A methionine, next to a phenylalanine on a short helix, marks this site on the target, a phage tail tube protein from Exiguobacterium. Loops rich in acidic residues lie nearby. Every structure and binding outcome here is computed, not measured.

The target sequence: MARGIDFLIMVNTGTSEVPAYTKVGGQRGGTINFETDTIDLTSKDSDGWSFEDYGISSWNIEGDGIFTEDDTTHDALINAFMNKESLLVRYKYPSGKAYEGSVIVTEFPIEAPYDDVATYSVTLQGQGAPLKVPAE

The starting binder, a 67-residue minibinder: SELERRIRRIRRVVRIIERILAKVRVFAAQSGGSPEQIERQQEFIEYVQRPLDQLRRRLAEAEAAAQ

This is the structural model for those sequences.
Amino acid sequence: MARGIDFLIMVNTGTSEVPAYTKVGGQRGGTINFETDTIDLTSKDSDGWSFEDYGISSWNIEGDGIFTEDDTTHDALINAFMNKESLLVRYKYPSGKAYEGSVIVTEFPIEAPYDDVATYSVTLQGQGAPLKVPAE
Amino acid sequence: SELERRIRRIRRVVRIIERILAKVRVFAAQSGGSPEQIERQQEFIEYVQRPLDQLRRRLAEAEAAAQ
Repeated sequence: MARGIDFLIMVNTGTSEVPAYTKVGGQRGGTINFETDTIDLTSKDSDGWSFEDYGISSWNIEGDGIFTEDDTTHDALINAFMNKESLLVRYKYPSGKAYEGSVIVTEFPIEAPYDDVATYSVTLQGQGAPLKVPAE
Repeated sequence: SELERRIRRIRRVVRIIERILAKVRVFAAQSGGSPEQIERQQEFIEYVQRPLDQLRRRLAEAEAAAQ
């Protein structure tokens, strides 16, 4: 099973000039997705078969977790979503390597399915290419 | 005491969500609100208000049961 190091979503709780990446509080799950659109080049000369090339590439992070009281990482997500501002993030692998980049918060549902927790889901849409960060 | 513990838990979650709404309202009051920001504020309020209403109903029911 996963040990003391899991995949971690981290957000900048510092400034853009002096970032401080902090593990999002209460997180339970997180996935980074990489996608590439295609450009349809199919023609009559394709003899009924599709022919495509690479289009625009994108990445996103999907995460969920539990709200806790007075968590600065939750504040960072709220502020970014509310103001439609970008936010610096990392998605850290168990190896310690990470993808780092700018995202916007495109969805931020909040639910209270149980009496004892408020949960969140978050979708972070990458802005430009992410940067690979080596393990420390 | 099980009921009292449940009431305390629900109140804690209500407080968390109310603090989120309070932050949203402060942002709305301080922002120079572009049309896009105003739309986002309304969307987030809807995300938060629905679970808050559900929790307030559950809290009222639990408090009534404790009387």

Below, residues numbered 67 or higher are the target's, and lower numbers are the binder's. The binder's first helix runs from Asp115 toward Met82, and its second returns past Phe81 and Ile110. Each variant is made from the reference, the best design so far, and compared with it.

True or false: Arg6 to Asn with Val13 to His is predicted to favor binding. False; it would disfavor binding. No reliable complex emerges. In the reference, Arg6 pairs with Asp115 and Val13 rests against Asp116, Val117 and Ala118. Either the lost charge or the bulkier, polar histidine could be responsible.

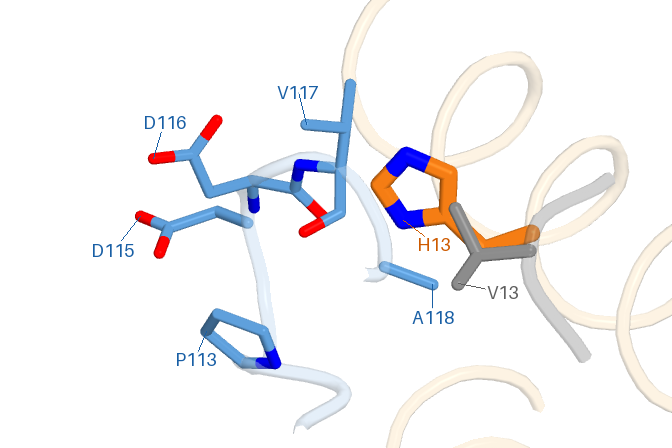
Val13 to His beside target residues Pro113 and Asp115 to Ala118, with the old side chain gray, the new one orange and the target blue. Dashes in these pictures mark polar contacts in a single prediction; only those that persist from model to model count as bonds in the text.

Is the Ile10 to Leu variant expected to bind worse? No, better. This first-helix position shifts from Asp115 to Asp116, as does Arg6's salt bridge. On the second helix, Arg40 gains a hydrogen bond to the Phe81 backbone, and Gln41 one to Asn83. Leucine's different branching may let the binder settle more comfortably. This variant becomes the reference.

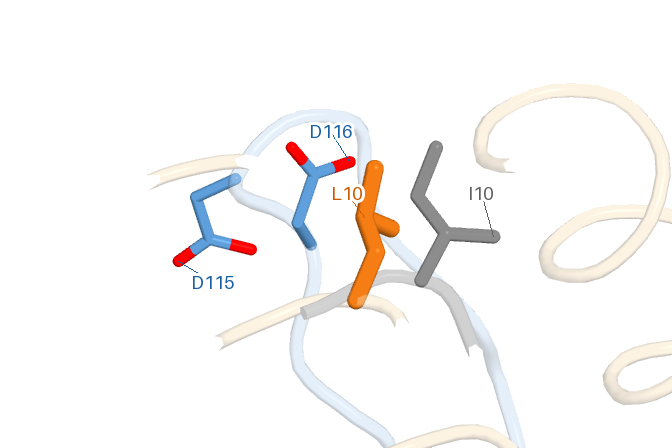
Ile10 to Leu near the target's Asp115 and Asp116.

Judge the Val13 to Leu variant: does predicted binding drop? Yes, it drops. Valine touches Val117 and Ala118, whereas leucine leaves Ala118 and reaches Asp115 and Asp116. Arg6 and Leu10 slip back to Asp115, suggesting that the longer side chain nudges the helix along this loop.

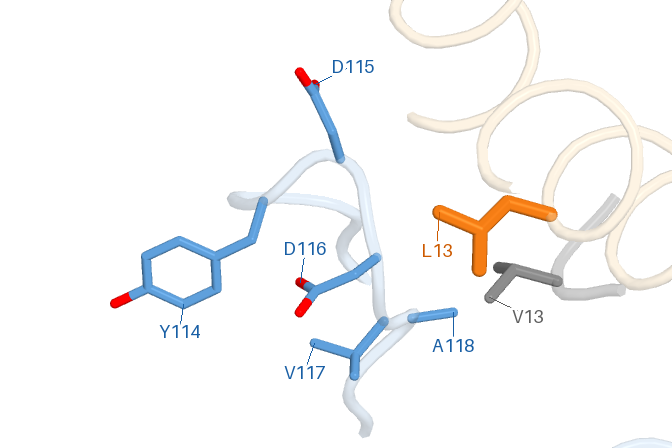
Val13 to Leu against target residues Tyr114 to Ala118.

Predicted gain, loss or no change from Tyr47 to Met with Gln54 to Arg? Loss. On the second helix, methionine trades tyrosine's contacts with Phe81 and Phe108 for Pro109 and Ile110. Arg54 adds a salt bridge to Asp115 and a hydrogen bond to the Ala112 backbone, which may not repay the lost aromatic packing.

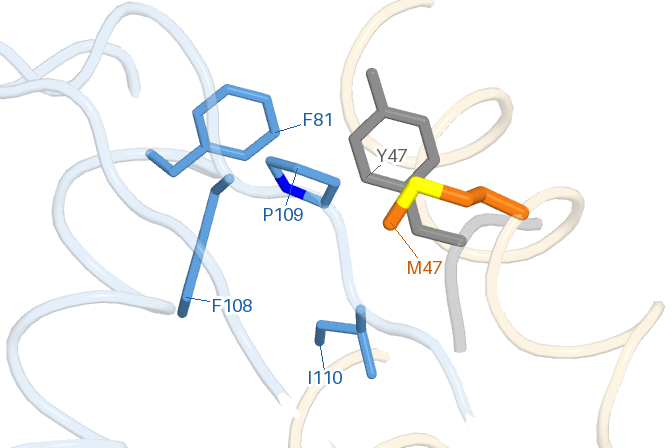
Tyr47 to Met among the target's Phe81, Phe108, Pro109 and Ile110.

Does Gln37 to Ile with Gln54 to Arg hurt modelled binding? Yes, it hurts. Gln37 hydrogen-bonds to the Asn83 backbone, which isoleucine's side chain cannot do; it only grazes Met82 and Asn83. Arg54 again bonds to the Ala112 backbone. The missing glutamine bond is a plausible cause, though neither edit is tested alone.

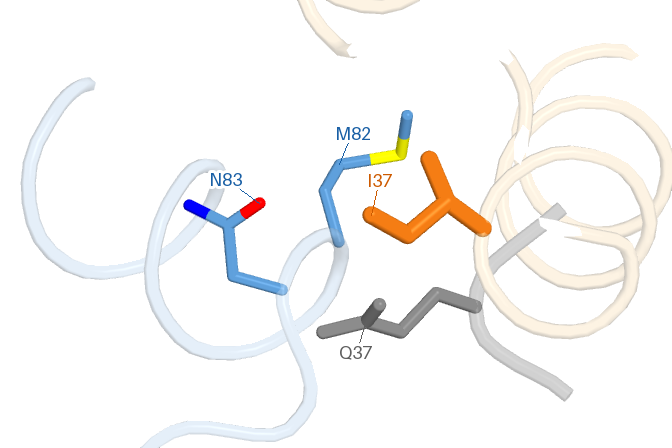
Gln37 to Ile near the target's Met82 and Asn83.

True or false: Val13 to Leu with Arg19 to Tyr is expected to favor binding. False; it would strongly disfavor it. The binder finds no dependable placement. Leu13 alone costs less, so removing Arg19's salt bridges to Glu69 and Asp70 probably deepens the loss.

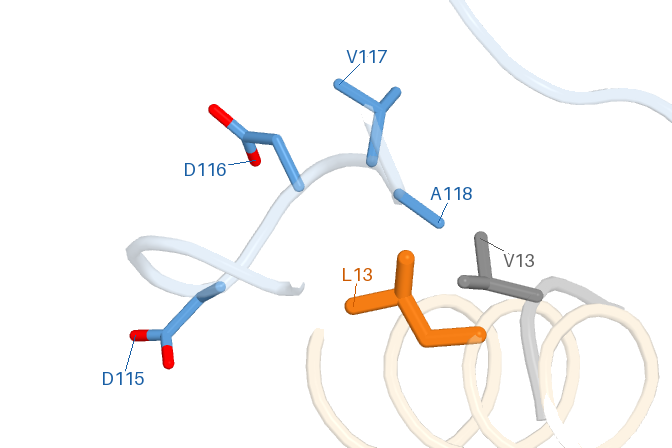
Val13 to Leu beside target residues Asp115 to Ala118.

Is the variant with Arg40 to Leu and Phe44 to Trp predicted to bind worse? Yes, much worse. The modelled complex becomes unreliable. Phe44 normally nestles among Ile78, Phe81, Met82, Phe108 and Ile110, where tryptophan may be too large. Leu40 avoids a like charge near Lys84 but cannot keep arginine's hydrogen bond to the Phe81 backbone.

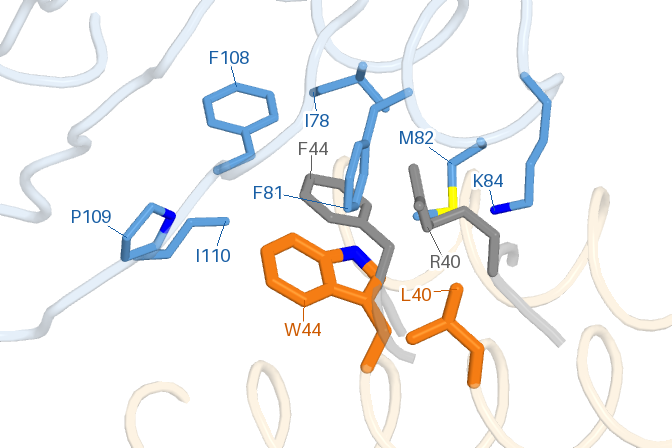
Arg40 to Leu and Phe44 to Trp by the target's Ile78, Phe81, Met82, Lys84 and Phe108 to Ile110.

Judge the variant with Arg6 to Phe and Phe44 to Tyr: does computed binding drop? Yes, sharply. No trustworthy arrangement is found. Phenylalanine cannot replace Arg6's salt bridge to Asp116, and Tyr44 would bring a hydroxyl into a nonpolar patch. Either could explain the result.

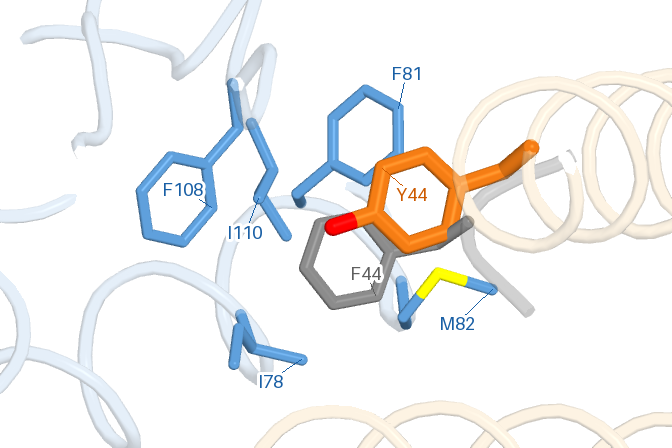
Phe44 to Tyr amid the target's Ile78, Phe81, Met82, Phe108 and Ile110.

Expected gain, loss or no change from Arg15 to Tyr with Ser31 to Asp? Loss. Tyrosine still touches Glu69 but gives up arginine's salt bridge, a likely cost beside an acidic loop. Near the end of the first helix, Ser31 brushes Asn83, while aspartate makes no lasting contact.

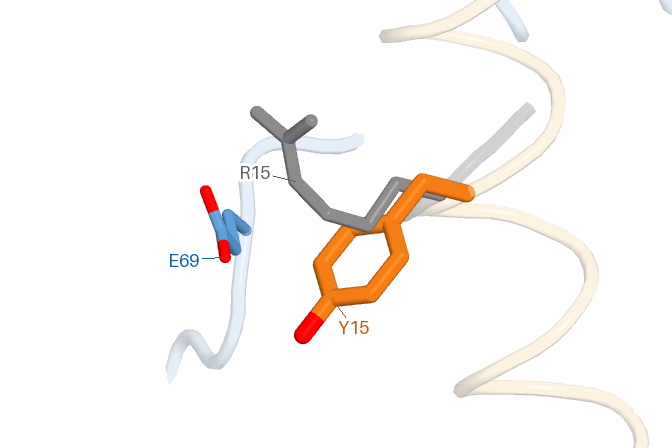
Arg15 to Tyr next to the target's Glu69.

Does Ile17 to Leu with Phe27 to Ile hurt predicted binding? No, it helps. Leu17 keeps the contact with Ala118, and Ile27 stays on Met82 while letting go of Ile78. Arg9 and Val13 regain Asp116 as Arg6 loses it. These contacts do not clearly explain the gain. Both edits enter the reference.

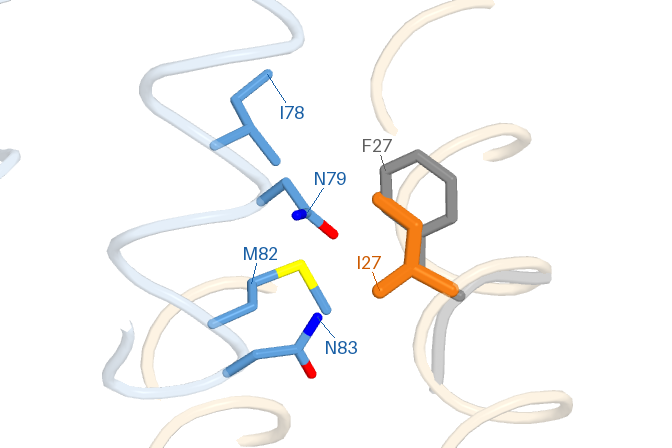
Phe27 to Ile near the target's Ile78, Asn79, Met82 and Asn83.

True or false: Arg9 to Gly with Arg12 to Glu is predicted to favor binding. False; it would greatly disfavor it. The prediction yields no credible complex. Arg9 lies against Asp116, and Arg12 just reaches it. Losing both positive charges and adding a negative one probably suits this acidic loop poorly, and glycine may loosen the helix.

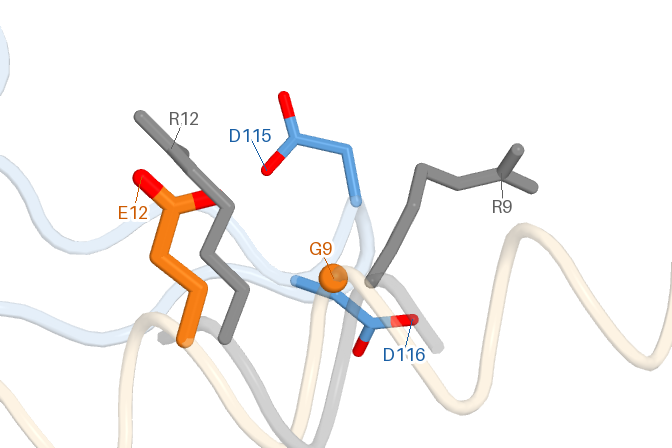
Arg9 to Gly and Arg12 to Glu by the target's Asp115 and Asp116.

Is the variant with Leu17 to Arg and Tyr47 to Met expected to bind worse? Yes, far worse. Its position on the target is uncertain. Arginine would put a long, charged side chain where leucine meets Ala118, while Met47 removes the ring lying on Phe81, Phe108 and Pro109. Both plausibly disturb nonpolar packing.

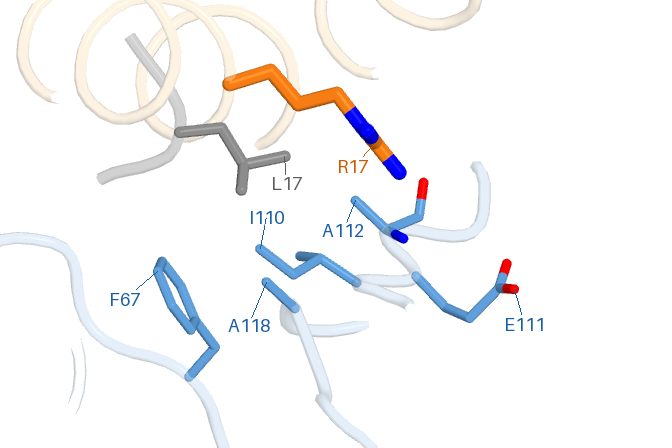
Leu17 to Arg near the target's Phe67, Ile110 to Ala112, and Ala118.

Judge the Leu10 to Met variant: does modelled binding drop? Yes, it drops. Leu10 now rests on Asp115, but the flexible methionine holds no consistent contact, even as Ser31 gains a hydrogen bond to Asn83. Since leucine also beats isoleucine here, shape seems to matter beyond hydrophobicity.

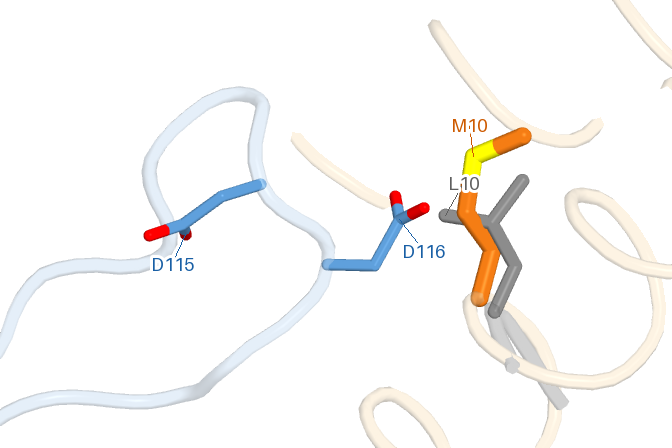
Leu10 to Met beside the target's Asp115 and Asp116.

Predicted gain, loss or no change from Lys23 to Leu with Val24 to Ala? Gain. Leu23 gives up lysine's salt bridges to Asp70 and Asp75, but stays against Asp75 and reaches Ile78. The smaller Ala24 still touches Met82. Farther along, Leu10 meets Tyr114, and Val13 and Leu17 meet Ala112, suggesting that the pair reseats the first helix. Both edits join the reference.

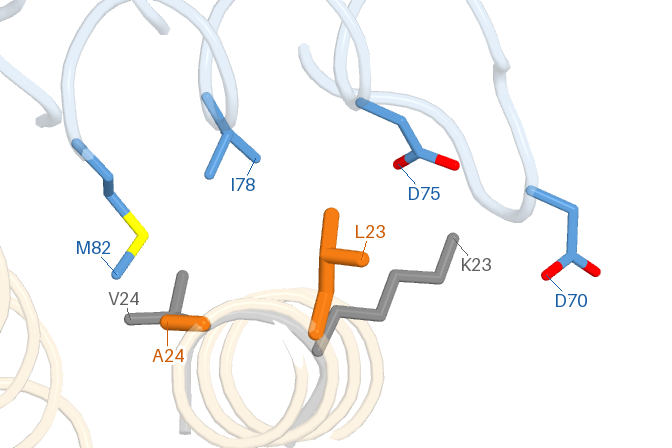
Lys23 to Leu and Val24 to Ala facing the target's Asp70, Asp75, Ile78 and Met82.

Does Arg58 to Pro hurt computed binding? No, it is essentially unchanged. Arginine leans on Tyr114, and proline loses that contact. Although proline tends to break helices, this position late in the second helix appears to contribute little. The reference keeps arginine.

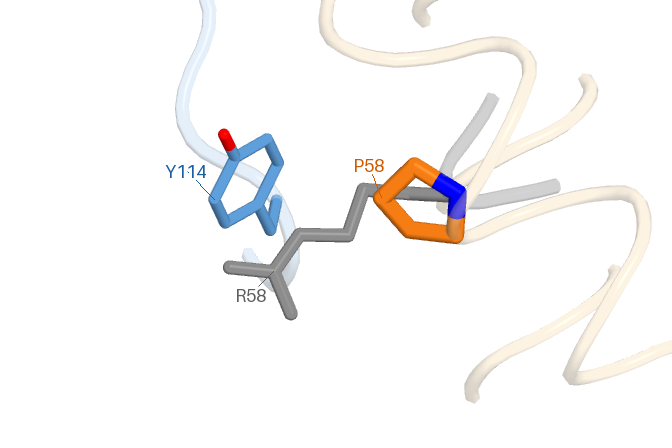
Arg58 to Pro near the target's Tyr114.

True or false: Val13 to Leu with Pro51 to Glu is expected to favor binding. False; it would disfavor binding. Leu13 leaves Ala112 for Tyr114 and Ala118, keeping Val117. Glu51 only skims Ala112, where proline has no lasting contact. Ile16 loses Phe67 and Tyr47 loses Ile110, again consistent with leucine displacing the binder.

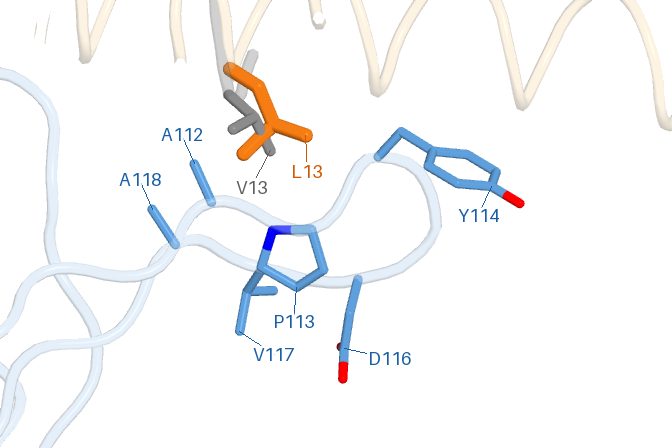
Val13 to Leu among target residues Ala112 to Tyr114 and Asp116 to Ala118.

Is the variant with Val13 to Leu and Gln37 to Ile predicted to bind worse? Yes, worse. Leu13 exchanges Ala112 for Asp116 and Ala118, while Ile16 loses Phe67 and Ile20 loses Ile78. Ile37 touches Asn83 and Lys84 but forfeits the backbone hydrogen bond. Both changes may contribute.

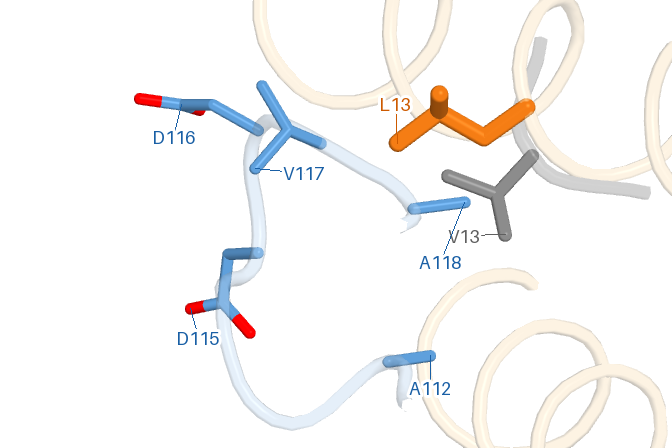
Val13 to Leu beside target residues Ala112 and Asp115 to Ala118.

The best design carries Ile10 to Leu, Ile17 to Leu, Lys23 to Leu, Val24 to Ala and Phe27 to Ile. It is predicted to bind far better than the start, with a confidently modelled interface.

Its sequence: SELERRIRRLRRVVRILERILALARVIAAQSGGSPEQIERQQEFIEYVQRPLDQLRRRLAEAEAAAQ

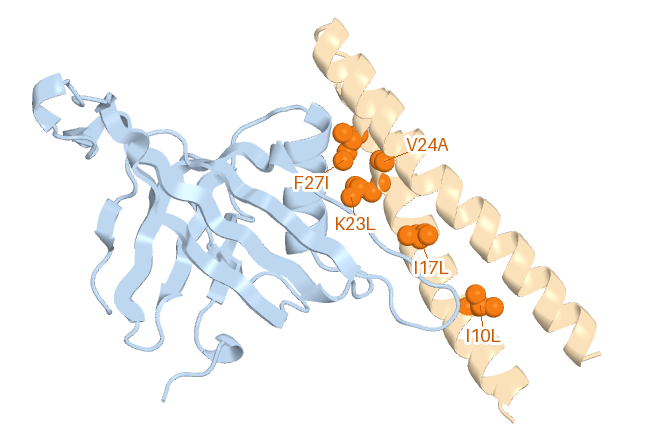
The whole final complex, with the target pale blue, the binder pale orange and side chains that differ from the start as orange spheres.

The predictions favor a closely fitted nonpolar face. The binder's Phe44 sits among the target's Ile78, Phe81, Met82 and Ile110, with Tyr47 alongside on Ile110. Ile16 and Ile20 cover Phe67, while Leu23, Ala24 and Ile27 line the target's helix. Leu10 suits the Tyr114 loop, where compact Val13 and nonpolar Leu17 meet Ala112.

Around that face, the predictions favor arginines at binder positions 15 and 19 for Glu69, Asp70 and Asp75, and hydrogen-bonding side chains at 37, 40 and 41 for Phe81's backbone and Asn83. They disfavor leucine at 13 and methionine at 10. Less certainly, because these edits come in pairs, they argue against enlarging Phe44, replacing Tyr47 with methionine, putting a charge at 17, or stripping arginines from beside the acidic loops.